Mutating a nanobody against the nickel chaperone HypA

The target is the hydrogenase maturation nickel metallochaperone HypA from Erythrobacteraceae: MHETGIVRGLVRHLDALAQDAGAIAIDRVHVSLGALSQFSPAHFREHFEEEIEGTIAQGAQLEIEEASDPADPDALHVVIRSVDLDIPDDAS

The starting binder is a 114-residue nanobody: QVQLVETGGGLVQPGGSLRLSCTASGFTFSKKAMTWYRQAPGKQRELVAVIFSKDGRANYTDSVRGRFTISRDNTKNMVYLQMNSLKPEDTAVYYCNVFKSDSWGQGTQVTVSS

Predicted structure:
Amino acid sequence: MHETGIVRGLVRHLDALAQDAGAIAIDRVHVSLGALSQFSPAHFREHFEEEIEGTIAQGAQLEIEEASDPADPDALHVVIRSVDLDIPDDAS
Amino acid sequence: QVQLVETGGGLVQPGGSLRLSCTASGFTFSKKAMTWYRQAPGKQRELVAVIFSKDGRANYTDSVRGRFTISRDNTKNMVYLQMNSLKPEDTAVYYCNVFKSDSWGQGTQVTVSS
Repeated sequence: MHETGIVRGLVRHLDALAQDAGAIAIDRVHVSLGALSQFSPAHFREHFEEEIEGTIAQGAQLEIEEASDPADPDALHVVIRSVDLDIPDDAS
Repeated sequence: QVQLVETGGGLVQPGGSLRLSCTASGFTFSKKAMTWYRQAPGKQRELVAVIFSKDGRANYTDSVRGRFTISRDNTKNMVYLQMNSLKPEDTAVYYCNVFKSDSWGQGTQVTVSS
């Protein structure tokens, strides 16, 4: 249950980033799973792909990096590394 | 299997209006973001509008913003595109689809010409 809440928070953050940028879609999301985050890549992908249905992130490609350093400041967290946005040509 | 049927296209004069309809089946319609795309002769297919299912928001490309309105009816599994103030550059075959899907219907032709 706490995993669902973490993923929902990430998807809300992605939605806000896309809105602020004037994007019409999110094409790709790159996340890092902290060494102590207690997510496996498969477990994270399952929750993420379910949560993005019906949102601006629907159909986005998910790249997952596993961090290995438990002393990293982000070791307990899931961190968004990058997002590829589909912004209309004349977005300004 | 996903099935998409577009209707409502036709020939109109510049400044006119059309309403396109899309009947969808073969998936859980209420859970999916839905789109309209268009393809003009000699051009690649381009996104026109998207409507999200979780919050009902819609996004549009700049060339149609303020003129087109996407909507949906989850009880009828239908998506609509209300097109107002039509211009010759809106001439294209229009397709509805599930957002980011590769399943396509036959489309409906819209021709804007005097």

The target site takes in helical residues Asp15 and Gln19, strand residues Ile24 to Asp27 and Asp86, and loop residues including Ala23, Glu53 to Ile56, Gln58, Gly59 and Pro88 to Asp90. Numbering runs sequentially along each chain and follows no antibody scheme.

Nothing here is measured: all structures and effects on binding are computed predictions. Each variant is built on the incumbent, the best design so far, and compared with it. The first incumbent is the starting nanobody, which has no reliably modelled position on the target.

1. Is K31R + K100W affinity-enhancing, affinity-reducing or neutral? Binder Lys31 lies in CDR1 and Lys100 in CDR3, neither with known contacts. The prediction is affinity-reducing. Arginine keeps one positive charge while tryptophan trades the other for a large ring, but the variant cannot be placed reliably either, so no contact explains the decline.

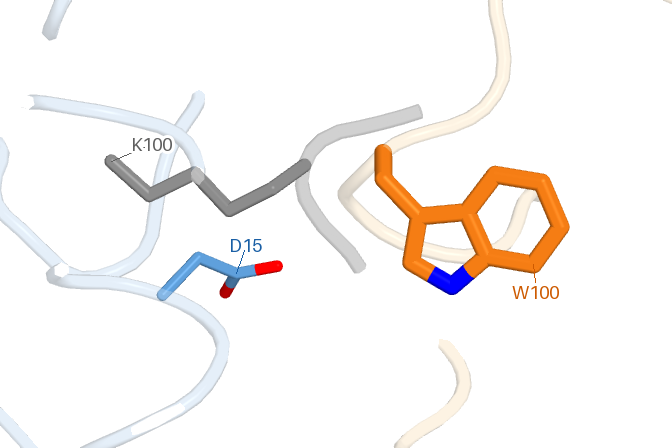
K100W near target Asp15, with the old binder laid onto the new pose; in the close-ups, old side chains are gray, new ones orange and target residues blue. Here and below, any dashes link polar atoms that lie close in one sampled model; the text counts only contacts that most of the models share.

2. Does R57L + F99Y disrupt association with the target? Binder Arg57 in CDR2 and Phe99 in CDR3 have no assignable partners. Yes, predicted association weakens. The mutations remove a charge and add a hydroxyl to a ring, but the pose remains uncertain and the cause is unclear.

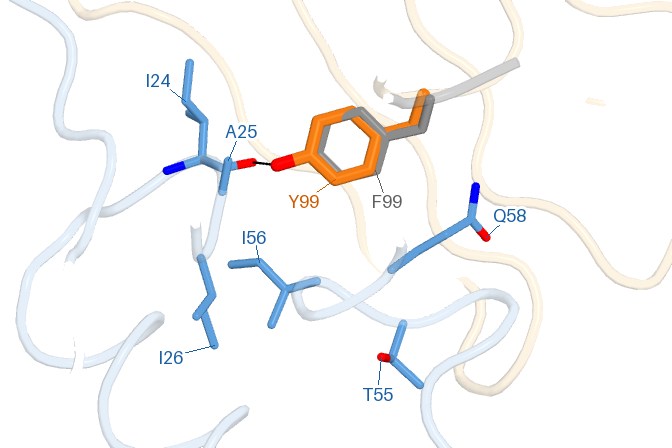
F99Y with target Ile24 to Ile26, Thr55, Ile56 and Gln58.

3. Is binding impaired by A33S + F99I? Binder Ala33 in CDR1, like Phe99, has no established contacts. Yes, it is predicted to be impaired. A small polar residue and a branched aliphatic one bring no dependable pose to interpret, and the starting design remains the incumbent.

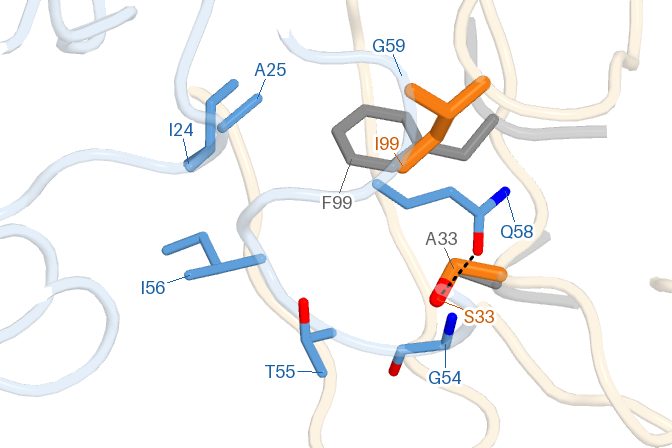
A33S + F99I with target Ile24, Ala25, Gly54 to Ile56 and Gln58.

4. Does F99M + S101G send binding up, down or nowhere? Both binder positions are in CDR3, with no known partners. Up, in the prediction, and this variant becomes the incumbent. A credible pose appears, with Met99 lying against target Ile56 and Gln58 and hydrogen-bonding to Gln58 through its backbone. Gly101 makes no lasting contact. Flexible methionine may fit this surface better than a rigid ring, and glycine may free the loop, but their contributions cannot be separated.

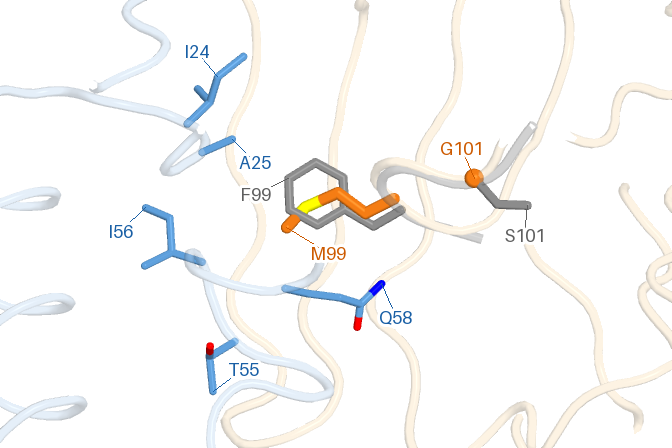
F99M + S101G with target Ile24, Ala25, Thr55, Ile56 and Gln58.

5. What does K32G + N59R do to target engagement? Binder Lys32 in CDR1 forms a salt bridge with target Glu53, while Asn59 in CDR2 rests on Ile24 and hydrogen-bonds to the Ala23 backbone. Engagement is expected to be much weaker. The pose becomes unreliable, plausibly because glycine removes the salt bridge or because arginine brings a charge to a nonpolar patch.

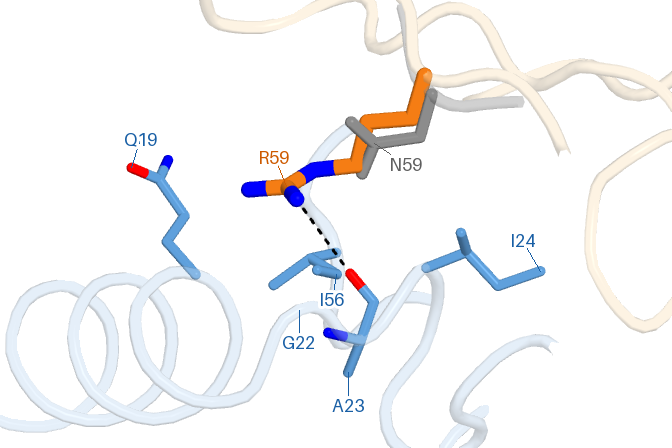
N59R with target Gln19, Ala23, Ile24 and Ile56.

6. How does F52L + K54V compare with the incumbent in affinity? In CDR2, binder Phe52 lies against target Thr55 and Ile56. Binder Lys54 touches Thr55, shares a backbone hydrogen bond with Gly54, and meets Glu51 through a salt bridge and a hydrogen bond. The variant is predicted to outperform the incumbent and replaces it. Leu52 keeps both partners, while Val54 gives up Glu51, retains the backbone bond and nestles against Gly54 and Thr55. Binder Asp55 also no longer sits close to the like-charged target Asp15. Closer packing and less repulsion may together outweigh the lost salt bridge.

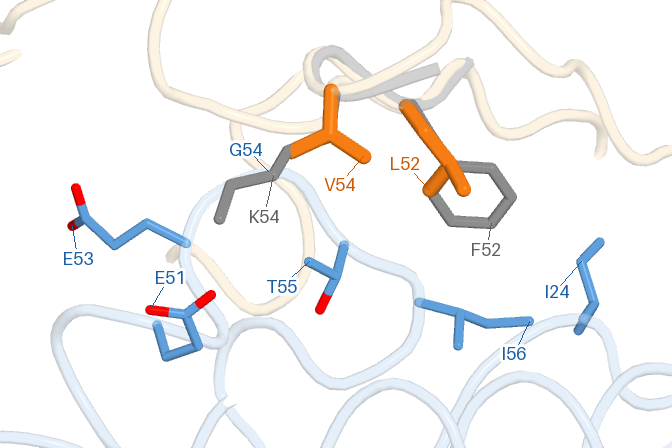
F52L + K54V with target Glu51 and Glu53 to Ile56.

7. Is L52F + M99F enhancing, reducing or neutral for affinity? Binder Leu52 touches target Thr55 and Ile56, and Met99 touches Ile56 and Gln58. It is strongly affinity-reducing in the model. Phe52 keeps the same partners, but Phe99 exchanges Ile56 for Ala25, though it holds on to Gln58. Binder Val50 loses target Ile24, and Val54 loses its backbone bond to Gly54. Restoring both original rings may crowd the region around Ile56 and displace CDR2.

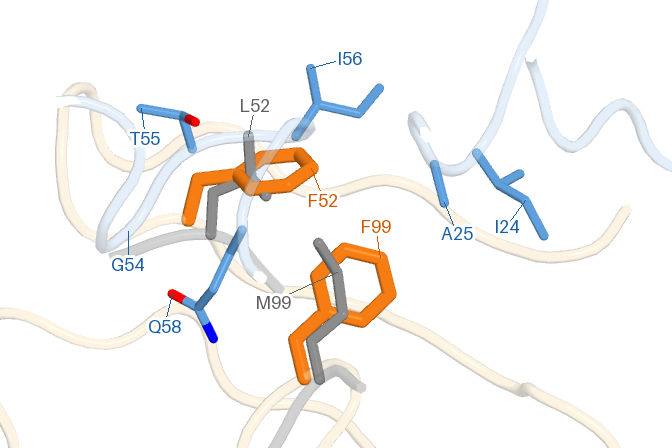
L52F + M99F with target Ile24, Ala25, Gly54 to Ile56 and Gln58.

8. Does K31Y + L52Q disrupt association? Binder Lys31 makes a backbone-to-backbone hydrogen bond with target Gly54, and Leu52 covers Thr55 and Ile56. Yes, the predicted disruption is severe. No trustworthy pose survives. Glutamine may be too polar for the Ile56 surface, although the bulky tyrosine could also disturb CDR1.

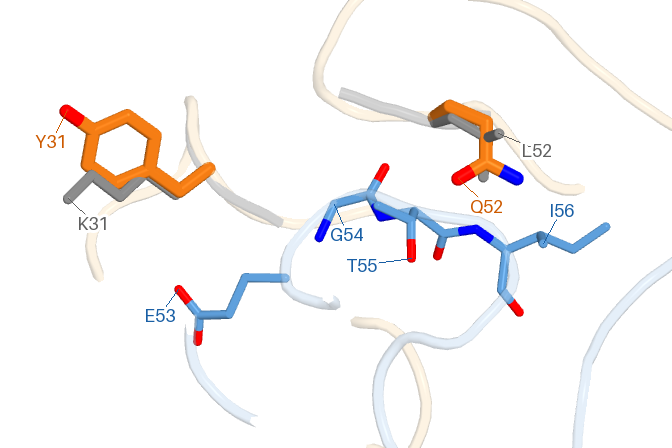
K31Y + L52Q, overlaid on the incumbent's pose, with target Glu53 to Ile56.

9. Is binding impaired by A33Y + R57Y? Binder Ala33 sits against target Gly54 and hydrogen-bonds through its backbone to Gln58, while Arg57 forms a salt bridge with Asp15. Yes, predicted binding is greatly impaired. The model can no longer place the nanobody with confidence. Tyrosine probably needs more room than position 33 offers, and at 57 it cannot supply the positive charge.

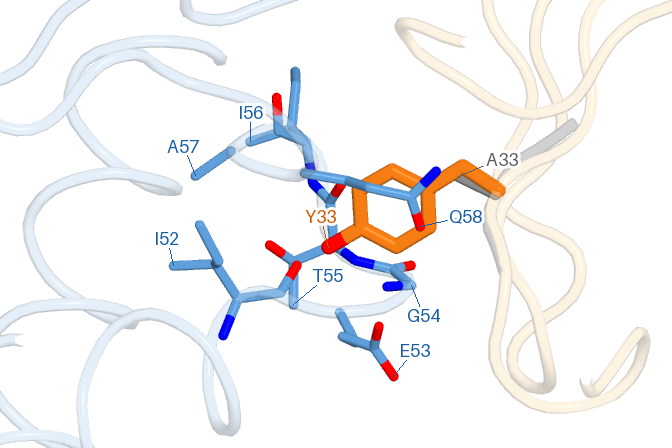
A33Y, overlaid on the incumbent's pose, with target Ile52 to Gln58.

10. Up, down or flat: where does K32S + A33Q take binding? Binder Lys32 pairs with target Glu53, and Ala33 meets Gly54 and Gln58. Far down, by prediction, with no reliable pose. Serine cannot replace the salt bridge, and glutamine may overfill alanine's space. Both variants lacking Lys32 fare badly, though each carries a second mutation.

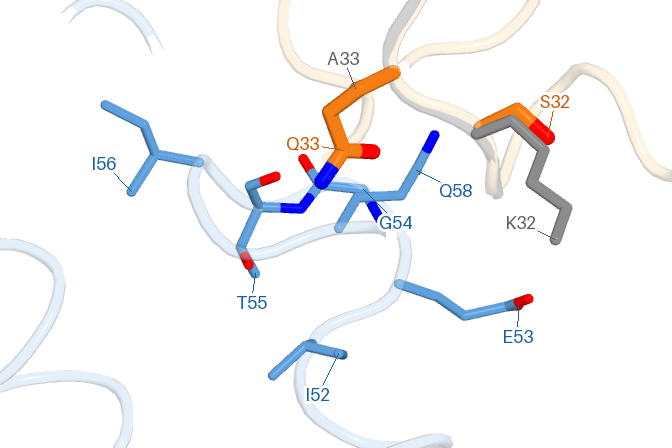
K32S + A33Q, overlaid on the incumbent's pose, with target Glu53 to Ile56 and Gln58.

11. What follows from V50I + L52I for engagement? In CDR2, binder Val50 touches target Ile24, and Leu52 touches Thr55 and Ile56. The model expects much weaker engagement. Ile50 still reaches Ile24, but Ile52 keeps only Thr55. New hydrogen bonds from binder Ser53 and Asn59 to the target backbone at Gly54 and Ala23 do not compensate. Isoleucine branches closer to the backbone than leucine, which may explain the lost reach to Ile56 and part of the decline.

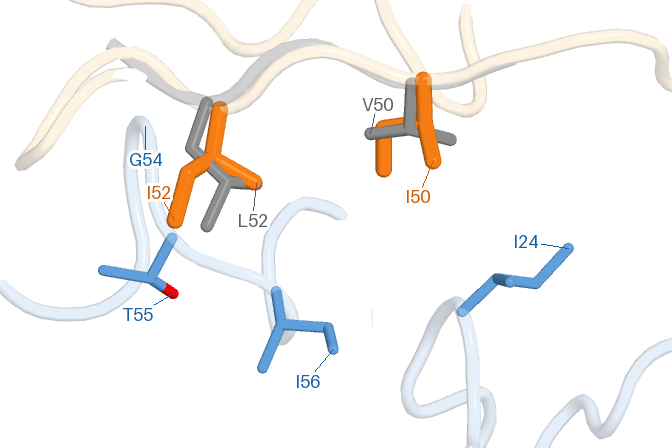
V50I + L52I with target Ile24 and Gly54 to Ile56.

12. How does the affinity of A33N + N59M compare with the incumbent's? Binder Ala33 contacts target Gly54 and Gln58, and Asn59 rests on Ile24. Its predicted affinity falls short. Asn33 keeps alanine's contacts, packs against Gln58 and adds a hydrogen bond to the Thr55 backbone. Met59 reaches both Ile24 and Ile56, while binder Val50 loses Ile24. These mostly richer contacts do not explain the result, though burying a polar amide at 33 may carry a cost.

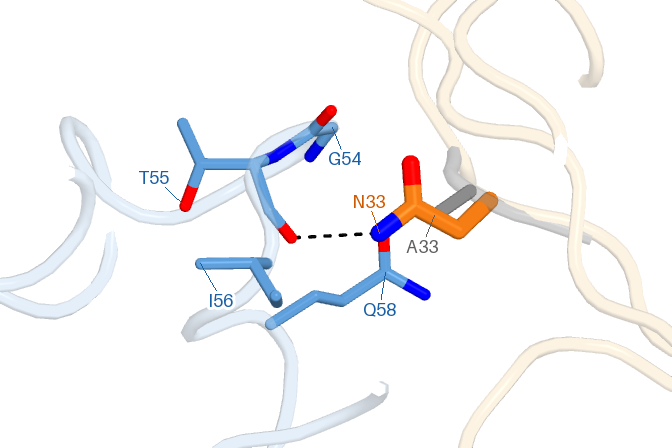
A33N with target Gly54, Thr55, Ile56 and Gln58.

13. Which describes N59Q + K100Y: affinity-enhancing, reducing or neutral? Binder Asn59 touches target Ile24. Lys100 lies against Asp27 and Gly59, with a salt bridge to Asp27 and a hydrogen bond to the Ile26 backbone. The computed effect is affinity-reducing. Gln59 still touches only Ile24. Tyr100 meets Ala25, Asp27 and Gly59 but loses the Ile26 bond, and its neutral hydrogen bond to Asp27 is probably a poor substitute for the charge pair.

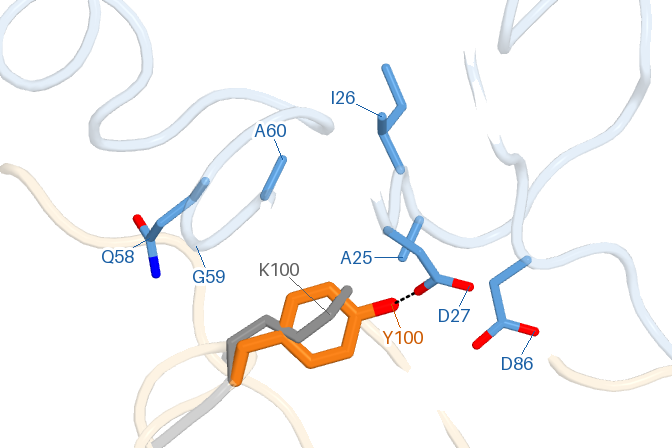
K100Y with target Ala25 to Asp27, Gly59 and Asp86.

14. Does M99L + K100G disrupt association? Binder Met99 spans target Ile56 and Gln58, and Lys100 engages Ile26, Asp27 and Gly59. Yes, modelled association weakens. Leu99 keeps its Gln58 contacts but misses Ile56, and Gly100 only grazes Gly59. Binder Lys31 gains a contact with target Glu53, apparently too little to offset the lost packing and salt bridge.

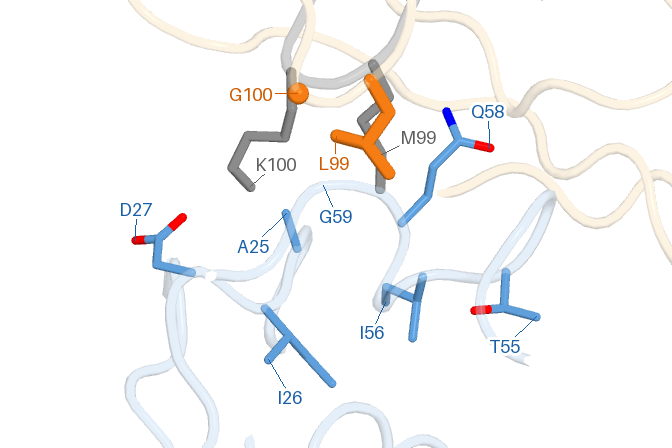
M99L + K100G with target Ala25 to Asp27, Ile56, Gln58 and Gly59.

15. Is binding impaired by N59F + D102S? Binder Asn59 touches target Ile24, while Asp102 in CDR3 has no steady partner. No, predicted binding is enhanced, and this variant becomes the incumbent. Phe59 covers both Ile24 and Ile56, although binder Val50 loses Ile24, and Ser102 makes no stable contact. The ring plausibly suits the two isoleucines, but removing a negative charge may also help against this acidic target. Met59 reached the same pair in a weaker variant, so those contacts alone guarantee nothing.

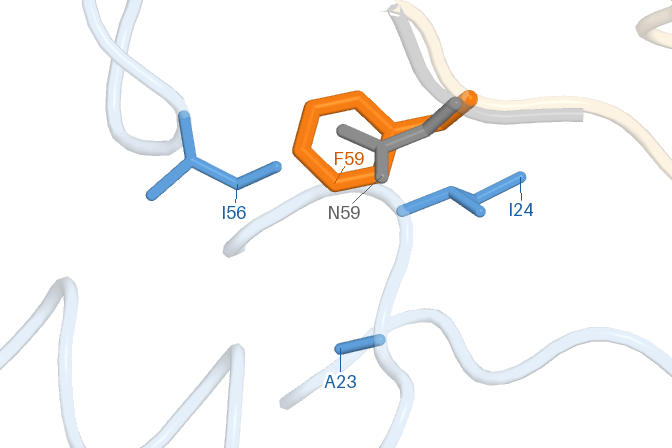
N59F with target Ala23, Ile24 and Ile56.

16. Does M99F + K100W move binding up, down or not at all? In the incumbent, binder Met99 touches target Ala25, Ile56 and Gln58, while Lys100 pairs with Asp27 and rests on Gly59. Sharply down, the model predicts. The pose is no longer dependable. Two adjacent rings may crowd the interface, and tryptophan cannot make the salt bridge.

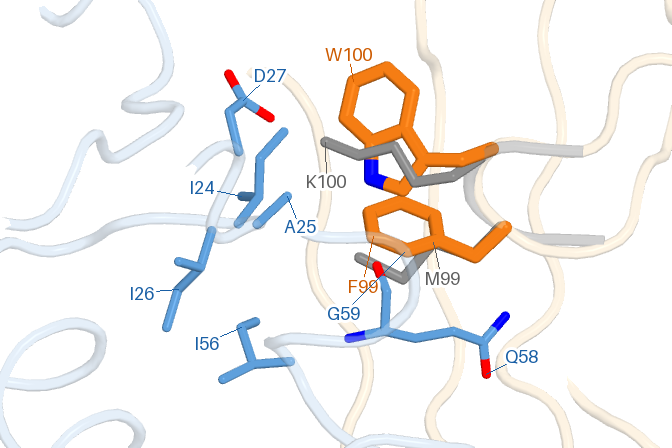
M99F + K100W, overlaid on the incumbent's pose, with target Ile24 to Asp27, Ile56, Gln58 and Gly59.

The best design is variant 15, which carries F52L + K54V + N59F + F99M + S101G + D102S. It has a confidently modelled interface and is predicted to bind far better than the start: QVQLVETGGGLVQPGGSLRLSCTASGFTFSKKAMTWYRQAPGKQRELVAVILSVDGRAFYTDSVRGRFTISRDNTKNMVYLQMNSLKPEDTAVYYCNVMKGSSWGQGTQVTVSS

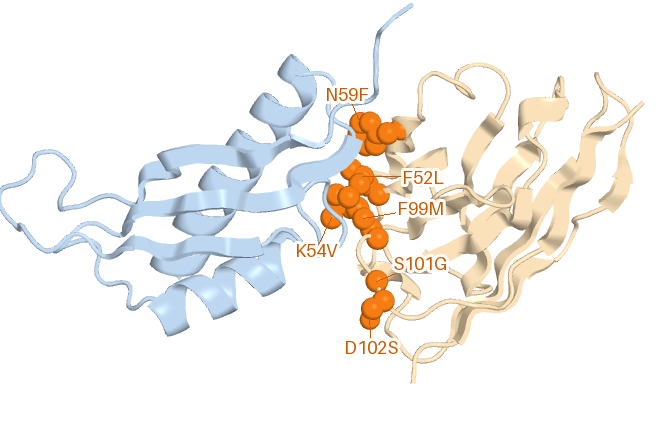
The final complex, with the target pale blue, the binder pale orange and side chains that differ from the start as orange spheres.

What does this target want from a binder? The predictions favor a nonpolar centre over target Ile24, Thr55 and Ile56, supplied by binder Leu52, Phe59 and Met99, with framework Leu47 also on Ile24. Shape appears to matter, since variants that lose Ile56 contact from position 52 or 99 all fare worse. Along target Gly54, they favor compact Ala33 and Val54, with backbone hydrogen bonds from binder residues 31, 53 and 54. The backbones of binder residues 33 and 99 also bond to target Gln58.

Around this centre, the predictions favor positive side chains facing the target's acids: Lys32 for Glu53, Arg57 for Asp15 and Lys100 for Asp27. Framework Asp62 hydrogen-bonds to the backbone of target Asp90 but sits near its like charge, a compromise no variant tests. Gly101 and Ser102 are carried along without steady contacts.

The predictions argue against removing those three positive charges, enlarging Ala33, putting an aromatic ring at 99, or replacing Leu52 with a polar, aromatic or beta-branched residue. Because every variant changes two positions, these preferences are inferences from paired mutations.